A minibinder for a Haloferacales pseudouridine synthase

The starting design is a 93-residue minibinder that pairs its first strand with a pseudouridine synthase from Haloferacales, possibly a single domain of the enzyme. Two binder helices add contacts alongside.

Target: MSPLRKLVDCDGTPRVTLDKGELGMDGVLDDGEIPAKQRMHVQRLGRGVYVVRAVADGTIPDLPEGIR

Starting design: SEVFVIPLPSLPKAGEKARDAFILRTAAKLLSIARQAKDTGSLDYESKINVMRELLREMELLEARLSDDPAARAEFNRDADGIREVYREVLRQ

Structure prediction before any mutation:
């Protein structure tokens, strides 16, 4: 699976697509579907580079010590 | 235009064997991401370096949760060494 994703404009809102199969492998899906209240933390590493994680318990995951 | 997206899973609450399997699968994914970042022409040098550092940091976090099983550790170390080699290749660009 390629991490390079197309940035599309949806009525003035930029969006990227996450692969549903990959989300399933990552343990994000509930019975094959996106949970109704699922949020994703997005961290920008640089120009055009993003890390995305599922938010656990409605909180933003802590960054590992030494990455800040 | 395109963006480079790194989807990282959260470590599951599972028994030691299932946790090891998840960690090993994730390590292989991170190595694949490292290789793709190196070969992505639209990423500038600094961005490739930042990706490699983040992937190696994630490998450290995974290693801390990996069991002492020698086969699992050997497999994990092969992927970690692979990422380090990719990082060295990027440094030569």
């Amino acid at each position: 699976m390629s991490p390079l994703r197309k940035l599309v404009d949806c009525d003035g809102t930029p969006r990227v697509t996450l692969d549903k199969g990959e989300l399933g492998m990552d343990g994000v899906l509930d019975d094959g579907e996106i949970p109704a209240k699922q949020r994703m933390h997005v961290q920008r590493l640089g120009r055009g580079v993003y890390v995305v994680r599922a938010v656990a318990d409605g909180t933003i995951p802590d960054l590992p010590e030494g990455i800040r | 235009s395109e963006v480079f997206v790194i989807p990282l899973p959260s470590l599951p609450k599972a028994g030691e064997k299932a946790r090891d399997a998840f960690i090993l699968r994730t390590a292989a994914k991170l190595l694949s991401i490292a290789r793709q970042a190196k070969d992505t022409g639209s990423l500038d040098y600094e961005s490739k370096i930042n990706v490699m550092r983040e992937l190696l940091r994630e490998m450290e976090l995974l290693e801390a949760r990996l069991s002492d099983d020698p086969a699992a550790r050997a497999e994990f170390n092969r992927d970690a060494d692979g990422i380090r080699e990719v990082y060295r290749e990027v440094l030569r660009q």

The binder strand makes backbone hydrogen bonds to target Pro3, Arg5 and Leu7 along one edge, and to Gly48, Tyr50 and Val52 along the other. All structures and binding outcomes here are computed, not measured. Each candidate makes one change to the best design so far, initially the starting binder.

Q: Binder Leu43, in a loop, grazes target Val49. Would Leu43Ile be a gain or a loss for binding?

A: A large predicted loss, with no reliable bound structure. Isoleucine branches closer to the backbone, but so faint a contact does not explain the result.

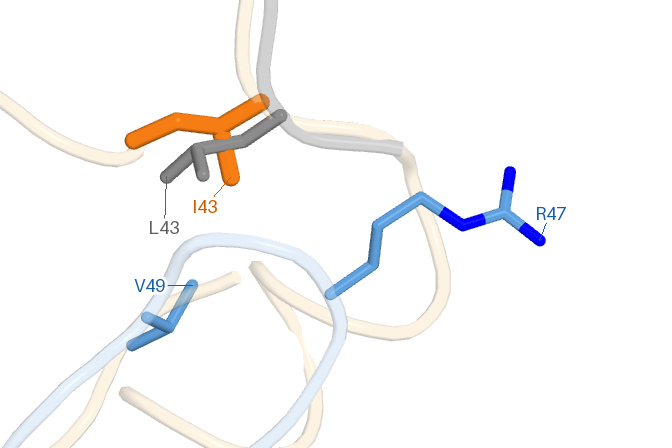
Leu43Ile overlaid on the earlier pose, with the old side chain gray, the new one orange, and target Arg47 and Val49 blue. Dashes in these pictures mark polar contacts in a single prediction; only those that persist from model to model count as bonds in the text.

Q: Binder Glu58, in the second helix, forms a salt bridge with target Arg53. Is it true, as my colleague thinks, that Glu58Asp binds more poorly?

A: Yes, far more poorly in the prediction, and its placement is uncertain. Aspartate keeps the charge but is one carbon shorter, so it may not reach the arginine.

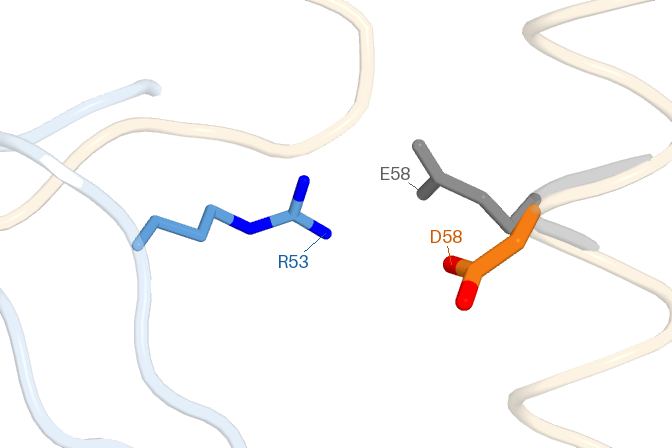
Glu58Asp overlaid on the earlier pose, beside target Arg53.

Q: Binder Val3, in the strand, pairs with target Arg5 and rests against Gly48 and Tyr50. Is Val3Gln harmful or helpful?

A: Very harmful, according to the prediction. No dependable complex emerges. Valine favors strands and offers a compact nonpolar surface, which flexible, polar glutamine probably cannot replace.

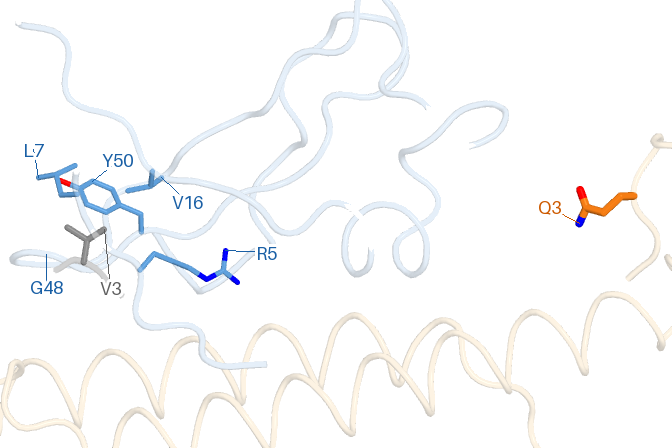
Val3Gln overlaid on the earlier pose, with target Arg5, Gly48 and Tyr50.

Q: Binder Ser1, at the chain's tip, shares a backbone hydrogen bond with target Leu7. Would Ser1Val be a gain or a loss?

A: Neither one, as computed, so serine stays. The bond persists, plausibly because it needs no particular side chain. Elsewhere, binder Arg57 loses contact with target Ile67.

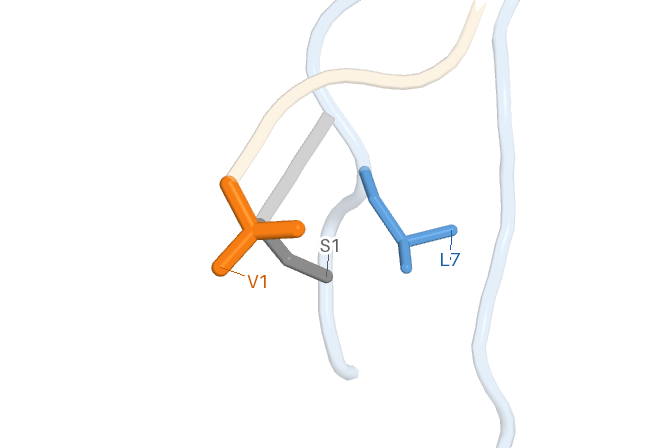
Ser1Val beside target Leu7.

Q: Binder Phe4, in the strand, touches target Pro3, Leu4 and Val49 and pairs with Gly48 and Tyr50. My colleague expects Phe4Val to bind more poorly. Do you agree?

A: Yes, predicted binding is weaker, and the binder has no settled position. Valine suits a strand but is probably too small to span the nonpolar patch that the ring covers.

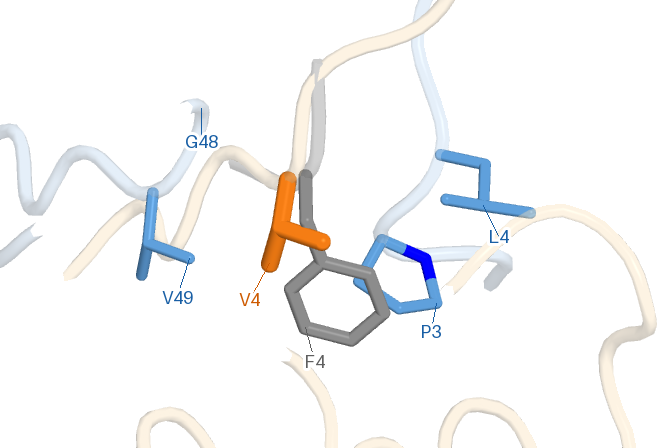
Phe4Val with target Pro3, Leu4, Gly48 and Val49.

Q: Binder Ile6, in the strand, lies against target Val51 and pairs with Tyr50 and Val52. Is Ile6Phe harmful or helpful?

A: Severely harmful to modelled binding. The complex becomes uncertain, perhaps because a rigid ring fits poorly where the backbones must lie close together.

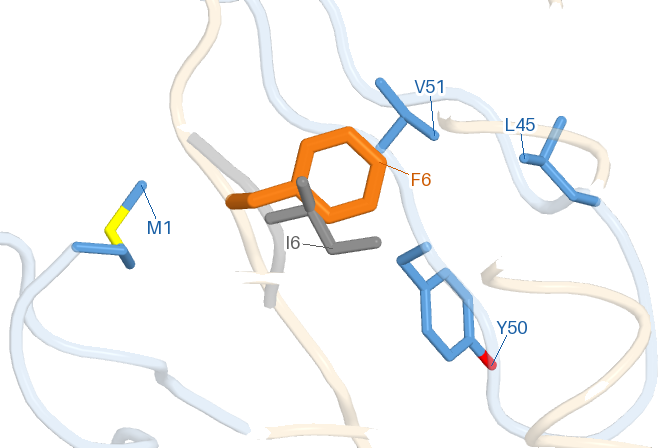
Ile6Phe with target Leu45, Tyr50 and Val51.

Q: Binder Leu8 ends the strand, contacting target Val51 and Arg53 and pairing with Val52. Would Leu8Lys be a gain or a loss?

A: A large computed loss, leaving no trustworthy pose. Lysine likely gives up nonpolar packing while bringing a positive charge near the target arginine.

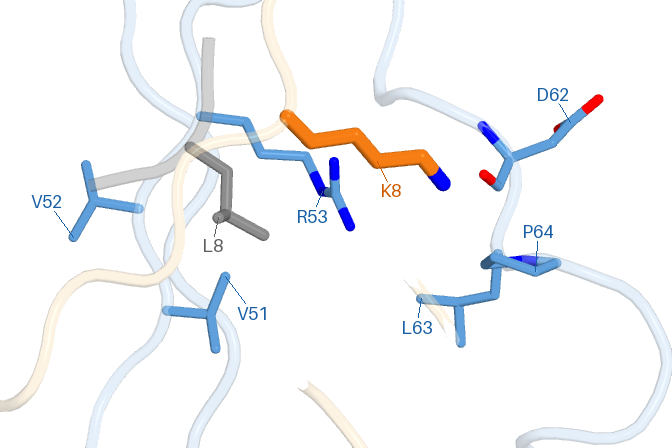
Leu8Lys overlaid on the earlier pose, with target Val51, Val52 and Arg53.

Q: Binder Arg25, in the first helix, hydrogen-bonds to the backbone of target Met25. Does Arg25Ile weaken binding, as my colleague suspects?

A: Yes, it is expected to weaken it greatly, and the binder cannot be placed reliably. Isoleucine has neither arginine's reach nor its hydrogen-bond donors, which may matter here.

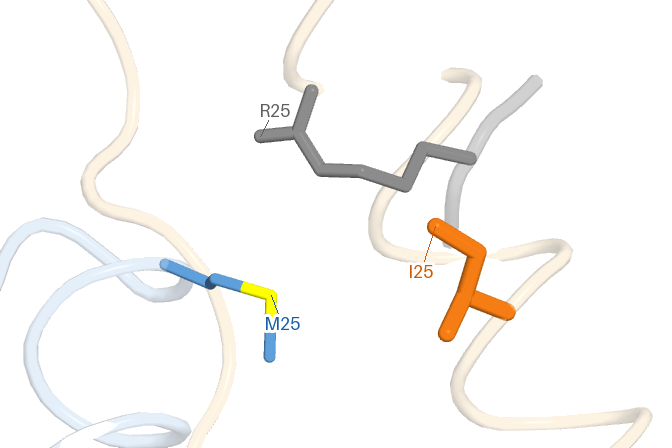
Arg25Ile overlaid on the earlier pose, near target Met25.

Q: Binder Ser47, in the second helix, only brushes target Gly46, Arg47 and Val49. Is Ser47Trp harmful or helpful?

A: Harmful, the prediction suggests, with no clear bound arrangement. There may be too little room beside this target turn for tryptophan's double ring.

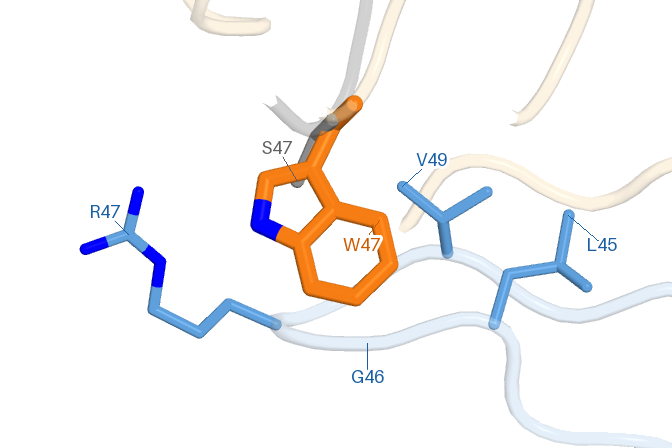
Ser47Trp with target Leu45, Gly46, Arg47 and Val49.

Q: Binder Pro7, within the strand, makes only glancing contact with target Arg5, Glu22, Asp26 and Val52. Would Pro7Val be a gain or a loss?

A: A large predicted gain, and the change is carried forward. Valine rests against target Asp26. Binder Pro9, Arg25 and Lys29 lose their respective contacts with target Asp26, Met25 and Glu22, so the benefit probably lies in the backbone: proline tends to distort strands, whereas valine supports them.

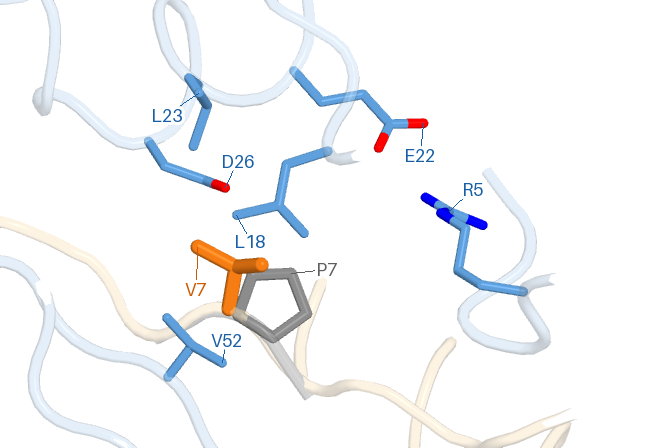
Pro7Val with target Arg5, Glu22, Asp26 and Val52.

Q: Binder Ser10, in the loop after the strand, now shares a backbone hydrogen bond with target Asp26. Is my colleague right that Ser10Pro binds more poorly than the best design so far?

A: No, it is predicted to bind more strongly, and it joins Pro7Val. Proline trades that bond for contact with target Val28, while binder Pro9 and Arg25 regain their contacts with target Asp26 and Met25. Its rigid ring may hold the loop in a suitable shape.

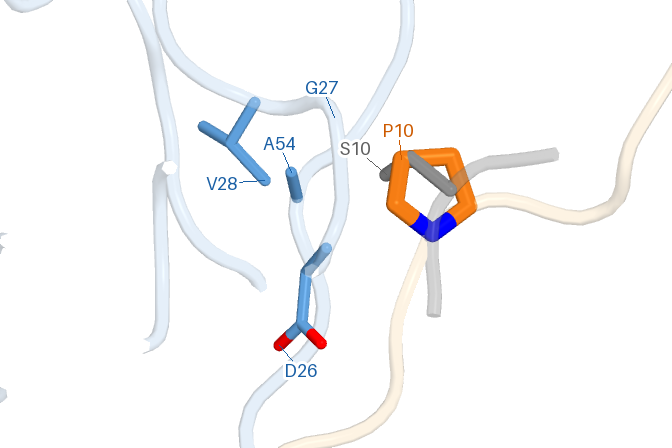
Ser10Pro with target Asp26, Gly27, Val28 and Ala54.

Q: Binder Asp68, in a loop, has no lasting contact with the target. Is Asp68Ser harmful or helpful?

A: Neither, apparently: computed binding is similar, and aspartate stays. Serine also makes no consistent contact, so the charge here probably matters little.

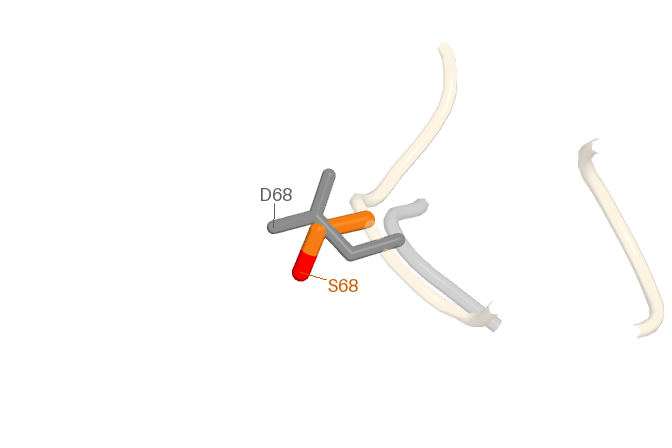
Asp68Ser, with no target residue near enough to draw.

Q: Binder Val5, in mid-strand, pairs with target Pro3 and leans on Arg5. Would Val5Glu be a gain or a loss?

A: A large modelled loss, without a convincing complex. Glutamate might seem a good partner for the arginine, but its weaker strand preference and the cost of partly burying a charge may outweigh any attraction.

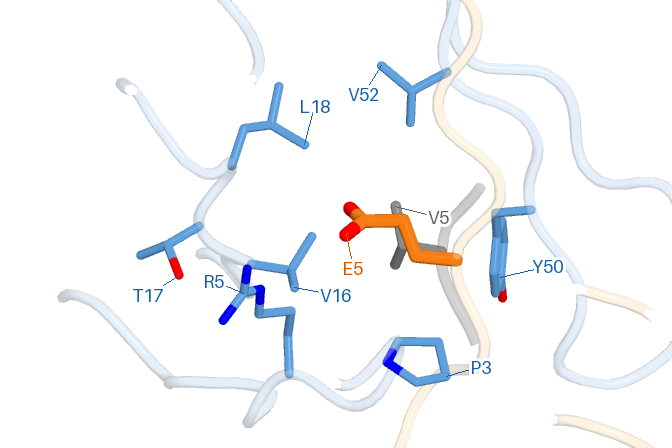
Val5Glu with target Pro3, Arg5, Leu18, Tyr50 and Val52.

Q: Binder Ser1 still bonds to the backbone of target Leu7. My colleague thinks Ser1Trp binds more poorly. What is your opinion?

A: The prediction sides with your colleague. Tryptophan keeps the bond and adds packing against target Leu7, so the contacts do not explain the decline. An added contact need not be an improvement.

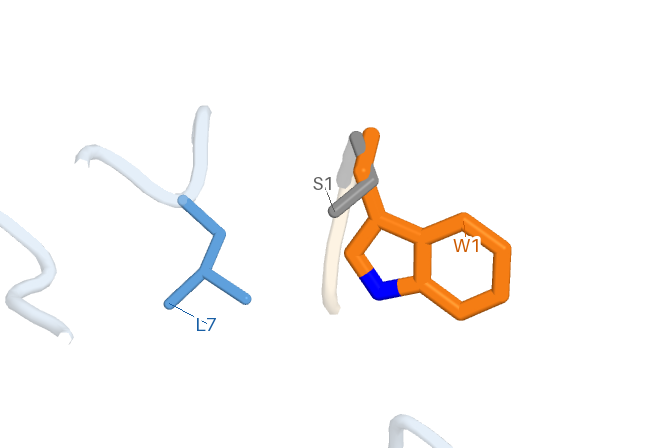
Ser1Trp beside target Leu7.

Q: With Pro7Val/Ser10Pro in place, binder loop residue Leu43 sits against target Val49. Is Leu43Ile harmful or helpful in this setting?

A: Helpful, as computed, and it is kept. Isoleucine maintains the contact, and binder Pro9 gains a backbone hydrogen bond to target Arg53. The same change fares far worse in the starting design, which suggests that the altered strand and loop seat the binder in a way that accommodates isoleucine.

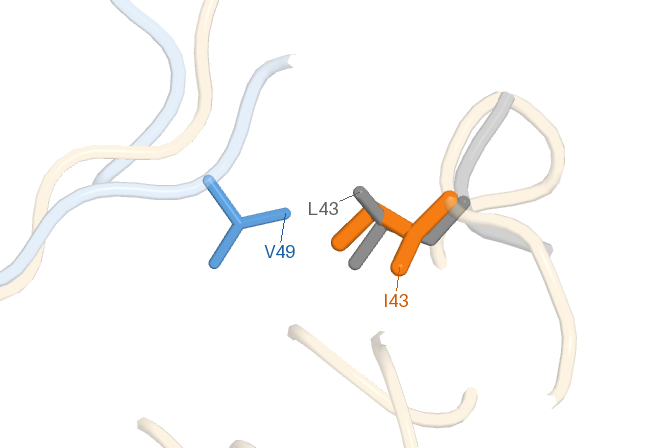
Leu43Ile beside target Val49.

Q: Binder Ile6 still touches target Val51 and pairs with Tyr50 and Val52. Would Ile6Trp be a gain or a loss?

A: A large loss is predicted. Tryptophan keeps the strand's backbone bonds but meets target Pro3 instead of Val51. Binder Glu2, Phe22 and Thr40 lose their respective contacts with target Arg5, Asp26 and Leu4. As with phenylalanine, the ring seems too bulky for this site.

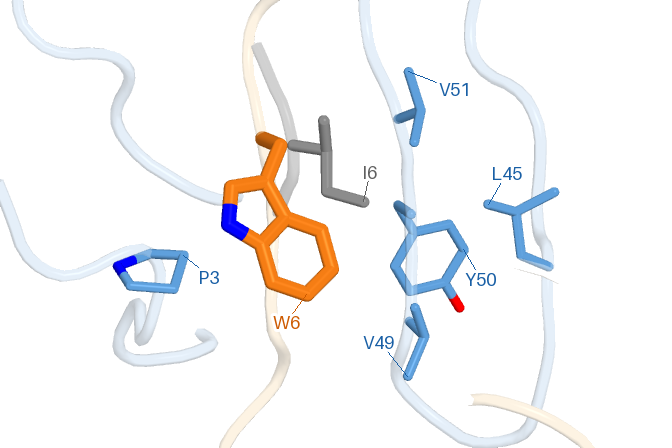
Ile6Trp with target Pro3, Tyr50 and Val51.

Q: Binder Leu8 still lies against target Val51 and Arg53 and pairs with Val52. Is it true, as my colleague believes, that Leu8Tyr binds more poorly?

A: Yes, modelled binding is far weaker. Tyrosine retains those contacts, but the bond from binder Pro9 to target Arg53 disappears. The larger ring may nudge the adjoining loop, though the contacts only partly explain so steep a drop.

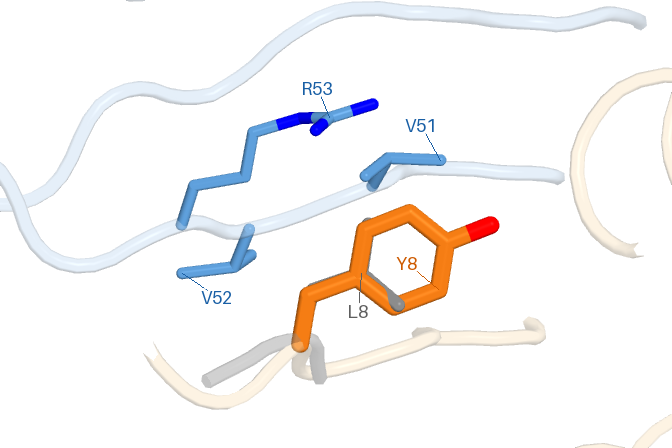
Leu8Tyr with target Val51, Val52 and Arg53.

The best design overall is Pro7Val/Ser10Pro/Leu43Ile. It has a confidently modelled interface and is predicted to bind far better than the start.

Final design: SEVFVIVLPPLPKAGEKARDAFILRTAAKLLSIARQAKDTGSIDYESKINVMRELLREMELLEARLSDDPAARAEFNRDADGIREVYREVLRQ

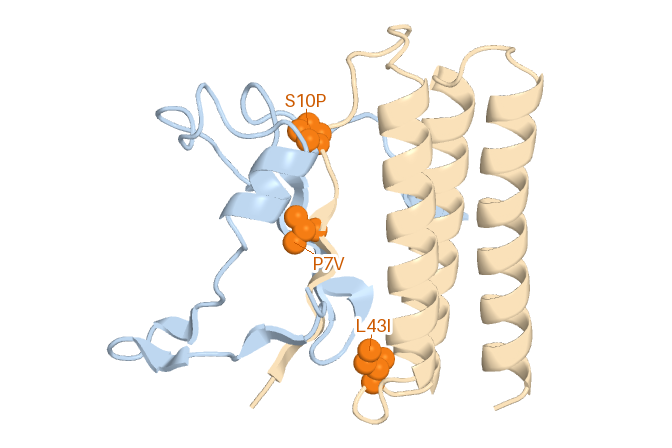
The final complex, with the target pale blue, the binder pale orange and the Pro7Val/Ser10Pro/Leu43Ile side chains as orange spheres.

Against this target, the predictions favor a regular binder strand with well-fitted nonpolar side chains: valine at 3, 5 and 7, phenylalanine at 4, isoleucine at 6 and leucine at 8. Proline suits the loop at 10 but not the strand at 7. Around the strand, they favor the long charged side chains of binder Arg25 and Glu58, which reach target Met25 and Arg53, and a small residue at binder position 47. Isoleucine at 43 is favored with Val7 and Pro10 present, but not in the starting design.

The predictions disfavor polar or charged replacements at binder positions 3, 5 and 8, aromatic rings at 6 and 8, shorter side chains at 4, 25 and 58, and tryptophan at 1 or 47.